Researcher: The target is a helix-turn-helix transcriptional regulator from Mammaliicoccus: MTVVIKSRYLKELMFLKGYNLSTLADEVSISISYMSQIINGKRTPSAMLATKLSKVFGVSVEELFTFKEKEESQHVQH

The starting nanobody, numbered sequentially, is: EVQLVESGGGLVQPGGSLTLSCAASGFTFSDSGFAWYRQAPGKKRELVAGITPSLLIKYMDSVKGRFTISRDNAKNSVYLQMNSLRAEDTAVYYCAAQDWVPFDGPNYWGQGTLVTVSS

Predicted structure:
């Protein structure tokens, strides 16, 4: 199962709650670099981190992340 | 040049209504987040309501059920309908926008419009 964050949706939630990269990273206890990679869709968060992020914003994991249902493969452009 | 121009402020009695408008220009309105902030004398500026391009909406607890934020992409405008006004709603109201660069809160602000709720 591949989990990809909805980057624009996360940015909108951060806007409404007043978070920036630094304060959100602190809230979930990760580095700013790791948070930046997640927000920009460059890195998949762990299941635990995905849950923490969803709880910070009071949304379900399904609202914040795109999941691969079944075995639908990642579409790689190469 | 980016501009946010608020209007609709004024003097109103408790229980009354006002509609604030914010006309935006100089950036891509439909892809931006907007918020109304207010600041009363001697108090910190506080978020009243926010609305995103995805139509996510947040209200501060004290205005829920009384205020409604909306946006009209065709008119490049954001509105705050304020009903059942109370004395504690007296403040300067600011329209603010976020175009997601930088990513640290609203990056454009209007000049403010005064709302006074007084008997």
């Amino acid at each position: 199962m591949t989990v990809v964050i909805k980057s624009r949706y996360l940015k909108e939630l951060m806007f409404l709650k007043g978070y920036n990269l630094s304060t959100l990273a602190d809230e979930v206890s990760i580095s700013i670099s790791y948070m930046s990679q997640i927000i920009n869709g460059k890195r998949t968060p762990s299941a635990m981190l995905a849950t923490k992020l969803s709880k910070v914003f009071g949304v379900s994991v399904e609202e914040l992340f795109t999941f691969k249902e079944k075995e639908e493969s990642q579409h790689v452009q190469h | 040049e980016v501009q946010l121009v608020e209007s609709g402020g004024g003097l109103v009695q408790p229980g009354g209504s006002l509609t604030l408008s914010c006309a935006a220009s100089g950036f891509t309105f439909s892809d931006s987040g907007f918020a109304w902030y207010r600041q009363a004398p001697g108090k910190k500026r506080e978020l009243v309501a926010g609305i995103t391009p995805s139509l996510l909406i947040k209200y501060m607890d004290s205005v829920k059920g009384r205020f409604t934020i909306s946006r009209d992409n065709a008119k490049n405008s954001v509105y705050l309908q304020m009903n059942s006004l109370r004395a504690e709603d007296t403040a300067v109201y600011y329209c603010a926008a976020q175009d997601w660069v930088p990513f640290d809160g609203p990056n454009y602000w209007g000049q403010g419009t005064l709302v006074t709720v007084s008997s």

Modeller: Every structure here, and every gain, loss or unchanged result, is computed rather than measured.

Researcher: What do the binder edits Asp31Arg, Phe34Trp and Leu56Met do?

Modeller: Asp31 forms a salt bridge with target Arg8, Phe34 grazes target Phe15, and Leu56 rests against target Tyr9 and Leu16. Predicted affinity decreases. No reliable pose emerges, though arginine at 31 may repel Arg8.

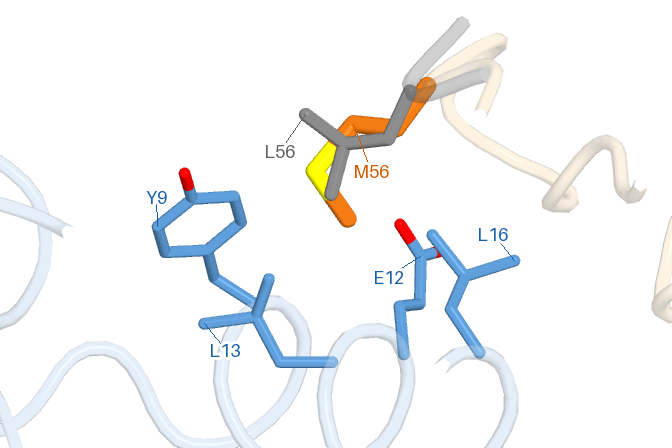
Leu56Met, with the old side chain gray, the new orange, and target Tyr9, Glu12, Leu13 and Leu16 blue. In every panel, a dashed line is a polar contact in that particular model; the text counts only contacts that most of the models share.

Researcher: And Ser54Gly, Trp100Ser and Phe103Ile?

Modeller: Ser54 hydrogen-bonds to target Glu12, Trp100 covers target Lys11, Glu12 and Phe15, and Phe103 meets target Lys11 and Met14. This is a poorer predicted binder. Its placement is uncertain, but losing a hydrogen-bonding side chain and aromatic surface could contribute.

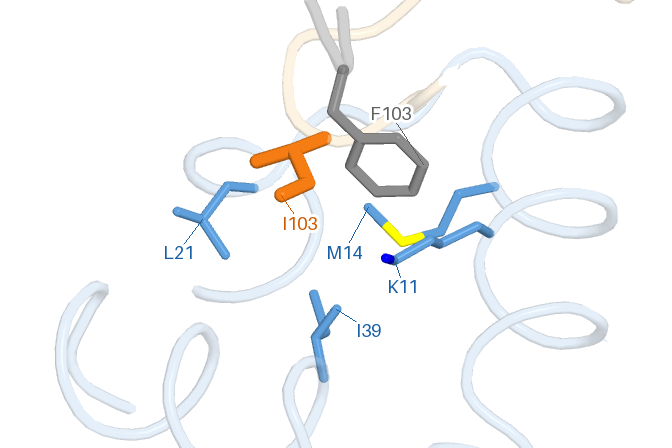
Phe103Ile beside target Lys11, Met14, Leu21 and Ile39.

Researcher: What about Ile51Met, Pro53His and Leu56Asn?

Modeller: Ile51 brushes target Phe15 and Leu16, Pro53 meets target Glu12, and Leu56 contacts target Tyr9 and Leu16. The predicted effect is negative. Without a dependable pose, one guess is that polar asparagine suits that hydrophobic patch poorly.

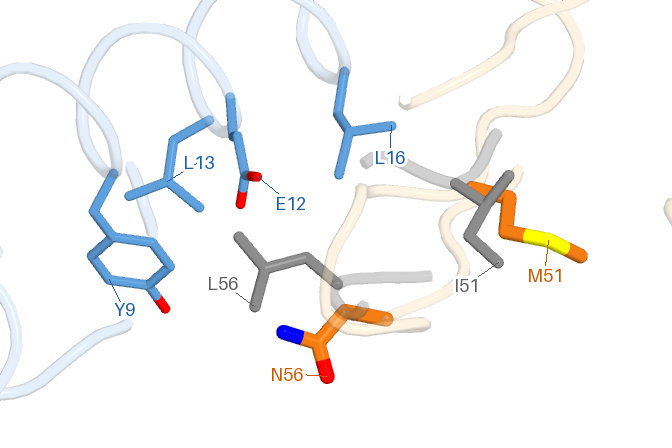
Leu56Asn and Ile51Met with target Tyr9 and Leu16.

Researcher: Ala35Trp, Ile51Met and Phe103Glu?

Modeller: Ala35 and Ile51 skim target Phe15, while Phe103 lies against target Lys11 and Met14. The edits are predicted to destabilize the complex. The geometry is unresolved; bulk at 35 or charge beside Met14 might be responsible.

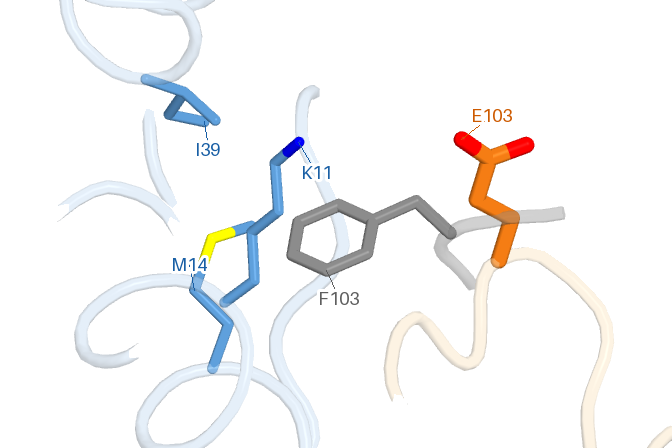
Phe103Glu near target Lys11, Met14 and Ile39.

Researcher: Pro106Tyr alone?

Modeller: Pro106, in CDR3, sits against target Phe15. Predicted affinity decreases. The variant cannot be placed reliably, though tyrosine may crowd the site or reshape the loop.

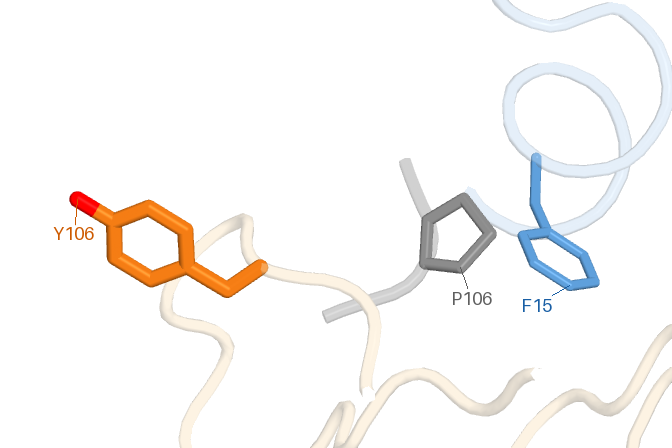
Pro106Tyr, overlaid on the parent's pose, beside target Phe15.

Researcher: How do Ile51Pro, Phe103Tyr and Asp104Asn fare?

Modeller: Ile51 grazes target Phe15 and Leu16, Phe103 contacts target Lys11 and Met14, and Asp104 just reaches target Asn20. The variant is a poorer predicted binder, so the starting design remains the parent. No trustworthy pose results; proline might distort CDR2.

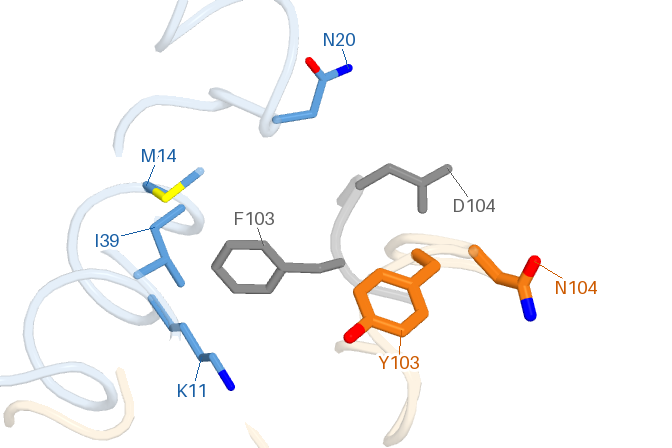
Phe103Tyr and Asp104Asn, overlaid on the parent's pose, with target Lys11, Met14 and Asn20.

Researcher: And Phe34Glu, Trp100Leu and Phe103Val?

Modeller: Phe34 skims target Phe15, Trp100 covers target Lys11, Glu12 and Phe15, and Phe103 meets target Lys11 and Met14. Predicted affinity increases greatly, and this becomes the parent. Leu100 keeps Glu12 and Phe15, Val103 settles against target Leu21 and Ile39, and binder Val101 gains a backbone hydrogen bond to Lys11. Smaller hydrophobic residues may seat CDR3 better, although no single edit can be credited.

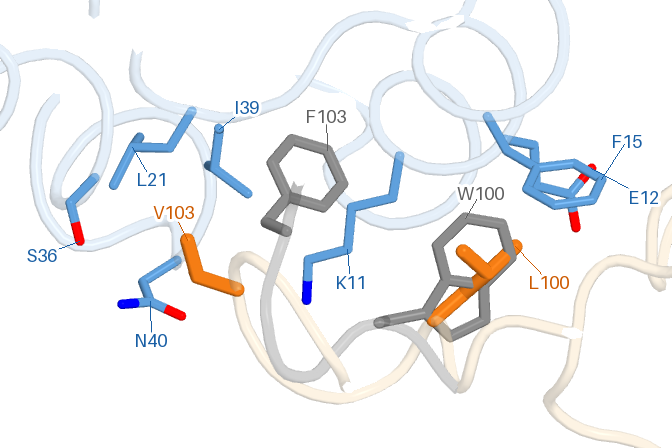
Phe103Val and Trp100Leu, with the old binder overlaid on the new pose, near target Phe15, Leu21 and Ile39.

Researcher: What about Lys58Trp, Val101Tyr and Asp104Thr?

Modeller: Lys58 contacts target Leu16, Val101 bonds to target Lys11, and Asp104 now rests on target Leu21 and hydrogen-bonds to its backbone. The predicted effect is negative. Trp58 keeps Leu16 and Tyr101 adds hydrogen bonds to target Arg8 and Glu12, but Thr104 leaves Leu21, and binder Val103 loses its hydrophobic partners. Those losses probably outweigh the gains.

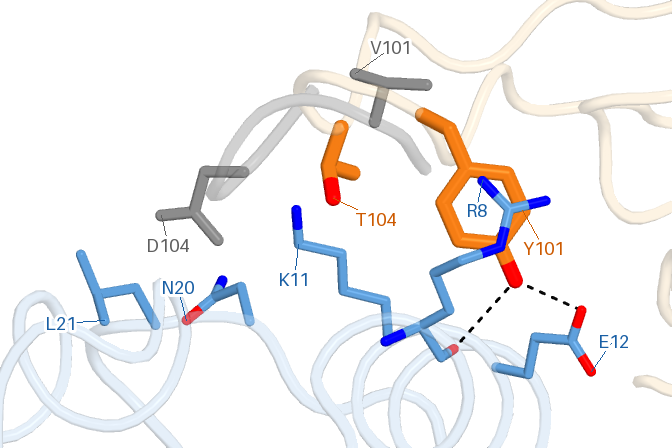
Val101Tyr and Asp104Thr with target Arg8, Lys11, Glu12 and Leu21.

Researcher: Leu100Tyr by itself?

Modeller: Leu100 lies against target Glu12 and Phe15. The edit is predicted to destabilize the complex. Tyrosine shifts from Phe15 toward target Arg8 and Lys11, while binder Val101 loses its hydrogen bond and Asp104 its packing. The larger ring seems to displace the loop.

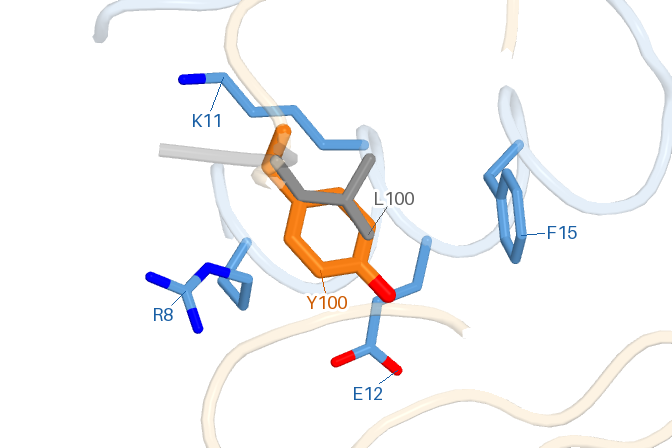
Leu100Tyr among target Arg8, Lys11, Glu12 and Phe15.

Researcher: And Pro102Trp?

Modeller: Pro102 only brushes target Lys11. This is a better predicted binder and the new parent. Tryptophan also just brushes Lys11, so contacts don't explain the gain; replacing proline may relax the backbone.

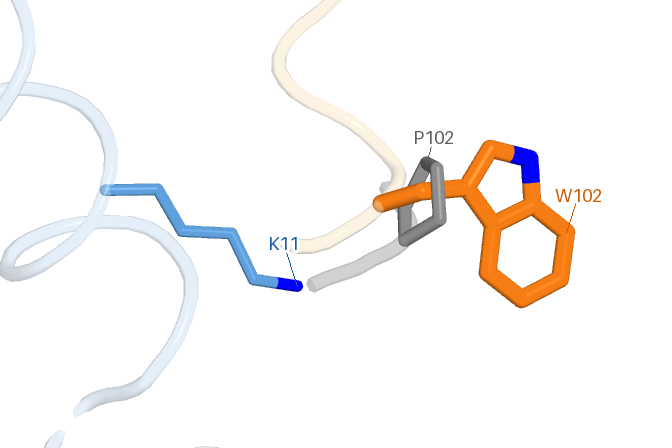
Pro102Trp beside target Lys11.

Researcher: Gly33Arg with Ser54Tyr?

Modeller: Gly33 grazes target Phe15, and Ser54 hydrogen-bonds to target Glu12 through both backbone and side chain. Predicted affinity decreases sharply. The pose is uncertain, but arginine may not fit, and tyrosine probably cannot reproduce serine's short-range bond.

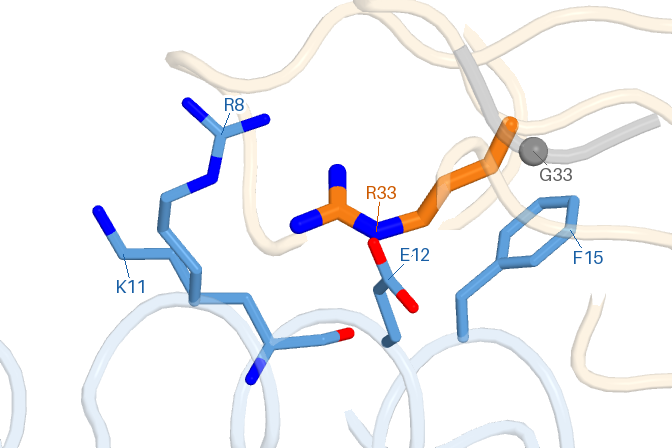
Gly33Arg near target Arg8, Lys11, Glu12 and Phe15.

Researcher: What do Asp31Ile and Ser54Arg do?

Modeller: Asp31 pairs with target Arg8, and Ser54 with target Glu12. The result is a poorer predicted binder. Ile31 makes no lasting contact, and Arg54 keeps the backbone bond but loses the side-chain one. The missing polar interactions are the likely cost.

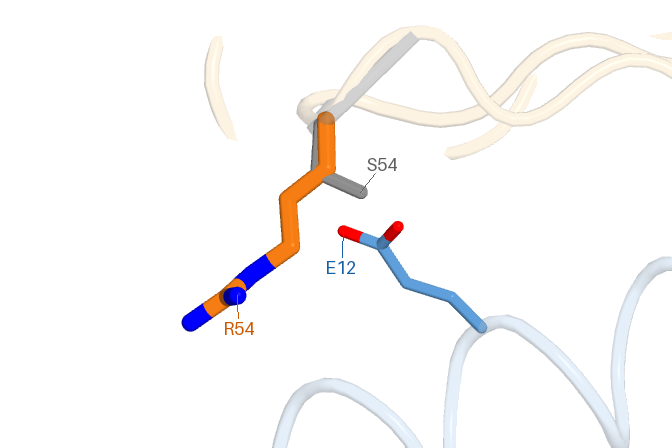
Ser54Arg beside target Glu12.

Researcher: Glu34Arg and Ile51Trp?

Modeller: Both old residues skim target Phe15, and Ile51 also target Leu16. The predicted effect is strongly negative. Those contacts stay marginal, but binder Val103 loses target Ile39, Asp104 releases target Leu21, and binder Lys58 approaches the like-charged target Lys17. The larger residues may shift the binder indirectly.

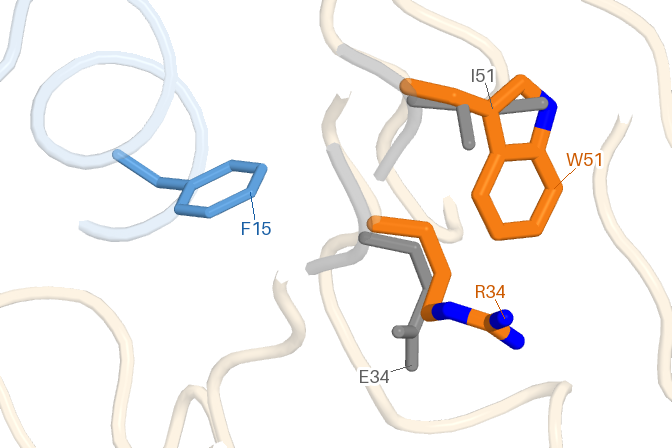
Ile51Trp and Glu34Arg with target Phe15.

Researcher: Glu34Met and Asn107Trp?

Modeller: Glu34 grazes target Phe15, while Asn107 has no persistent contact. The pair is predicted to stabilize the complex and is carried forward. Met34 stays peripheral, and Trp107 lies against Phe15. More hydrophobic surroundings plausibly suit that ring, though the edits' shares cannot be separated.

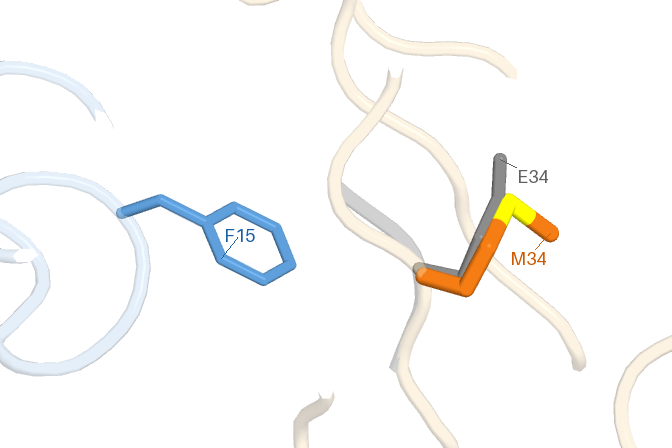
Glu34Met beside target Phe15.

Researcher: What about Trp102Gly?

Modeller: Trp102 lightly touches target Lys11. Predicted affinity is essentially unchanged, and the parent keeps tryptophan. Glycine makes similarly faint contact, suggesting that the earlier gain at 102 comes from removing proline.

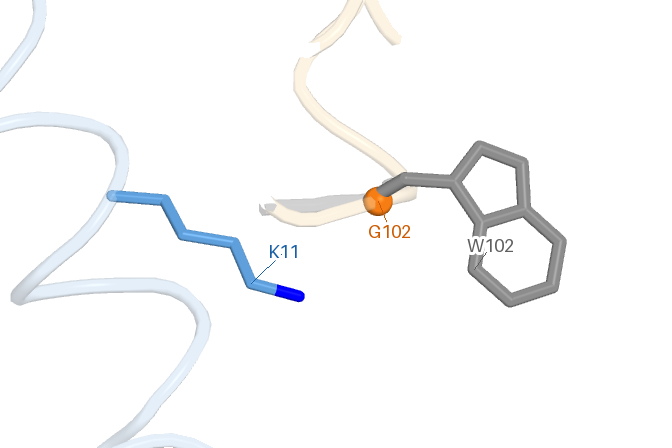
Trp102Gly beside target Lys11.

Researcher: Gly33Tyr with Ile51Trp?

Modeller: Gly33 and Ile51 both sit at the edge of target Phe15. This is a far poorer predicted binder. It has no reliable pose; perhaps neither position has room for a large ring.

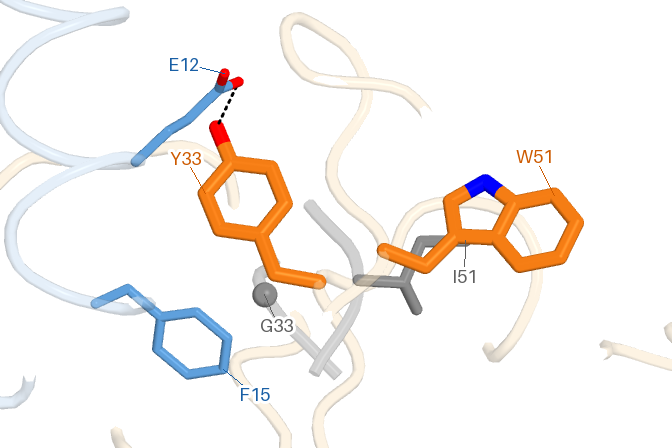
Gly33Tyr and Ile51Trp near target Glu12 and Phe15.

Researcher: And Leu100Met with Val103Pro?

Modeller: Leu100 contacts target Glu12 and Phe15, and Val103 contacts target Leu21 and Ile39. Predicted affinity decreases steeply. Met100 keeps its partners and adds target Lys11, but Pro103 merely grazes target Lys11 and Asn40. Binder Val101 loses its hydrogen bond, and Asp104 its packing against target Asn20. Proline may bend CDR3 away from the hydrophobic patch.

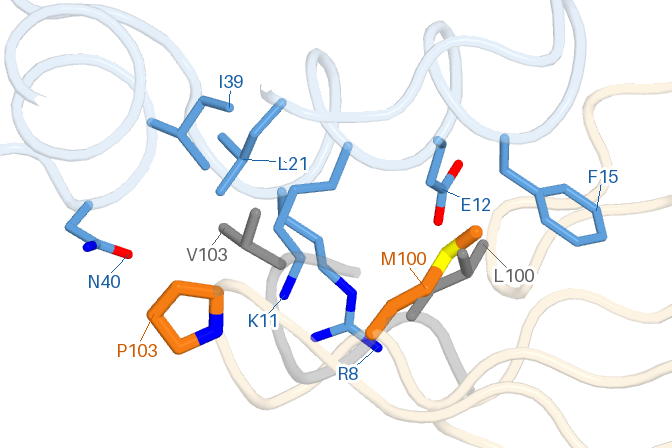
Leu100Met and Val103Pro with target Lys11, Phe15, Leu21 and Ile39.

Researcher: How about Ile57Leu, Leu100Val and Asp104Lys?

Modeller: Ile57 brushes target Leu16, Leu100 meets target Glu12 and Phe15, and Asp104 holds target Asn20 and Leu21. The edits are predicted to destabilize the complex greatly. Leu57 and Val100 retain those contacts, but Lys104 disengages, and binder Lys58 nears target Lys17. Losing aspartate's hydrogen bond and bringing positive charges together probably both hurt.

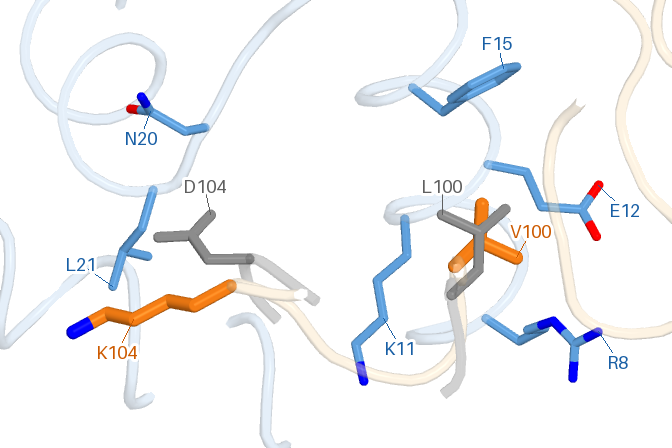
Leu100Val and Asp104Lys with target Glu12, Phe15, Asn20 and Leu21.

Researcher: Gly33Ile, Thr52Ile and Asp104Thr?

Modeller: Gly33 skims target Phe15, Thr52 hydrogen-bonds to target Glu12 and touches Leu16, and Asp104 bonds to target Leu21. The predicted effect is strongly negative. The arrangement is unresolved, but isoleucine lacks threonine's hydroxyl, and crowding at 33 or losing the aspartate could add to the cost.

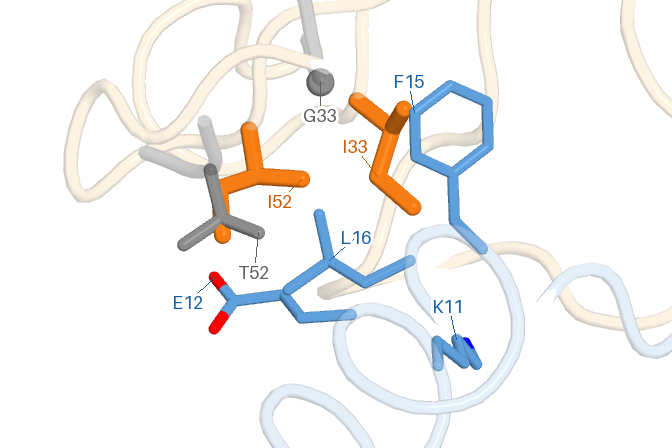
Thr52Ile and Gly33Ile near target Glu12, Phe15 and Leu16.

Researcher: Which design comes out best overall?

Modeller: The parent carrying Phe34Met, Trp100Leu, Pro102Trp, Phe103Val and Asn107Trp is a far better predicted binder than the start, with a confidently modelled interface: EVQLVESGGGLVQPGGSLTLSCAASGFTFSDSGMAWYRQAPGKKRELVAGITPSLLIKYMDSVKGRFTISRDNAKNSVYLQMNSLRAEDTAVYYCAAQDLVWVDGPWYWGQGTLVTVSS

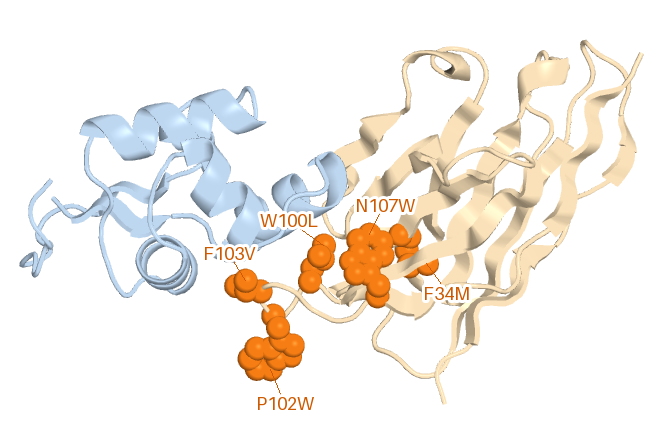
The final complex, with the target pale blue, the binder pale orange, and side chains that differ from the start as orange spheres.

Researcher: What does this target want from a binder?

Modeller: The predictions favor compact polar anchors: binder Asp31 for target Arg8, the hydroxyls of Thr52 and Ser54 for target Glu12, and Asp104 for the backbone of target Leu21. They also favor fitted hydrophobic contacts: Leu100 and Trp107 on target Phe15, Val103 on target Leu21 and Ile39, and Leu56 on target Tyr9. Binder position 102 accepts tryptophan or glycine, both apparently preferable to proline.

They disfavor tyrosine at binder positions 100 and 106 and, judging only from combined edits, bulk at 33, 51 or 54, proline at 103 and lysine at 104. Extra contacts elsewhere do not appear to compensate for pulling CDR3 off target Leu21 and Ile39.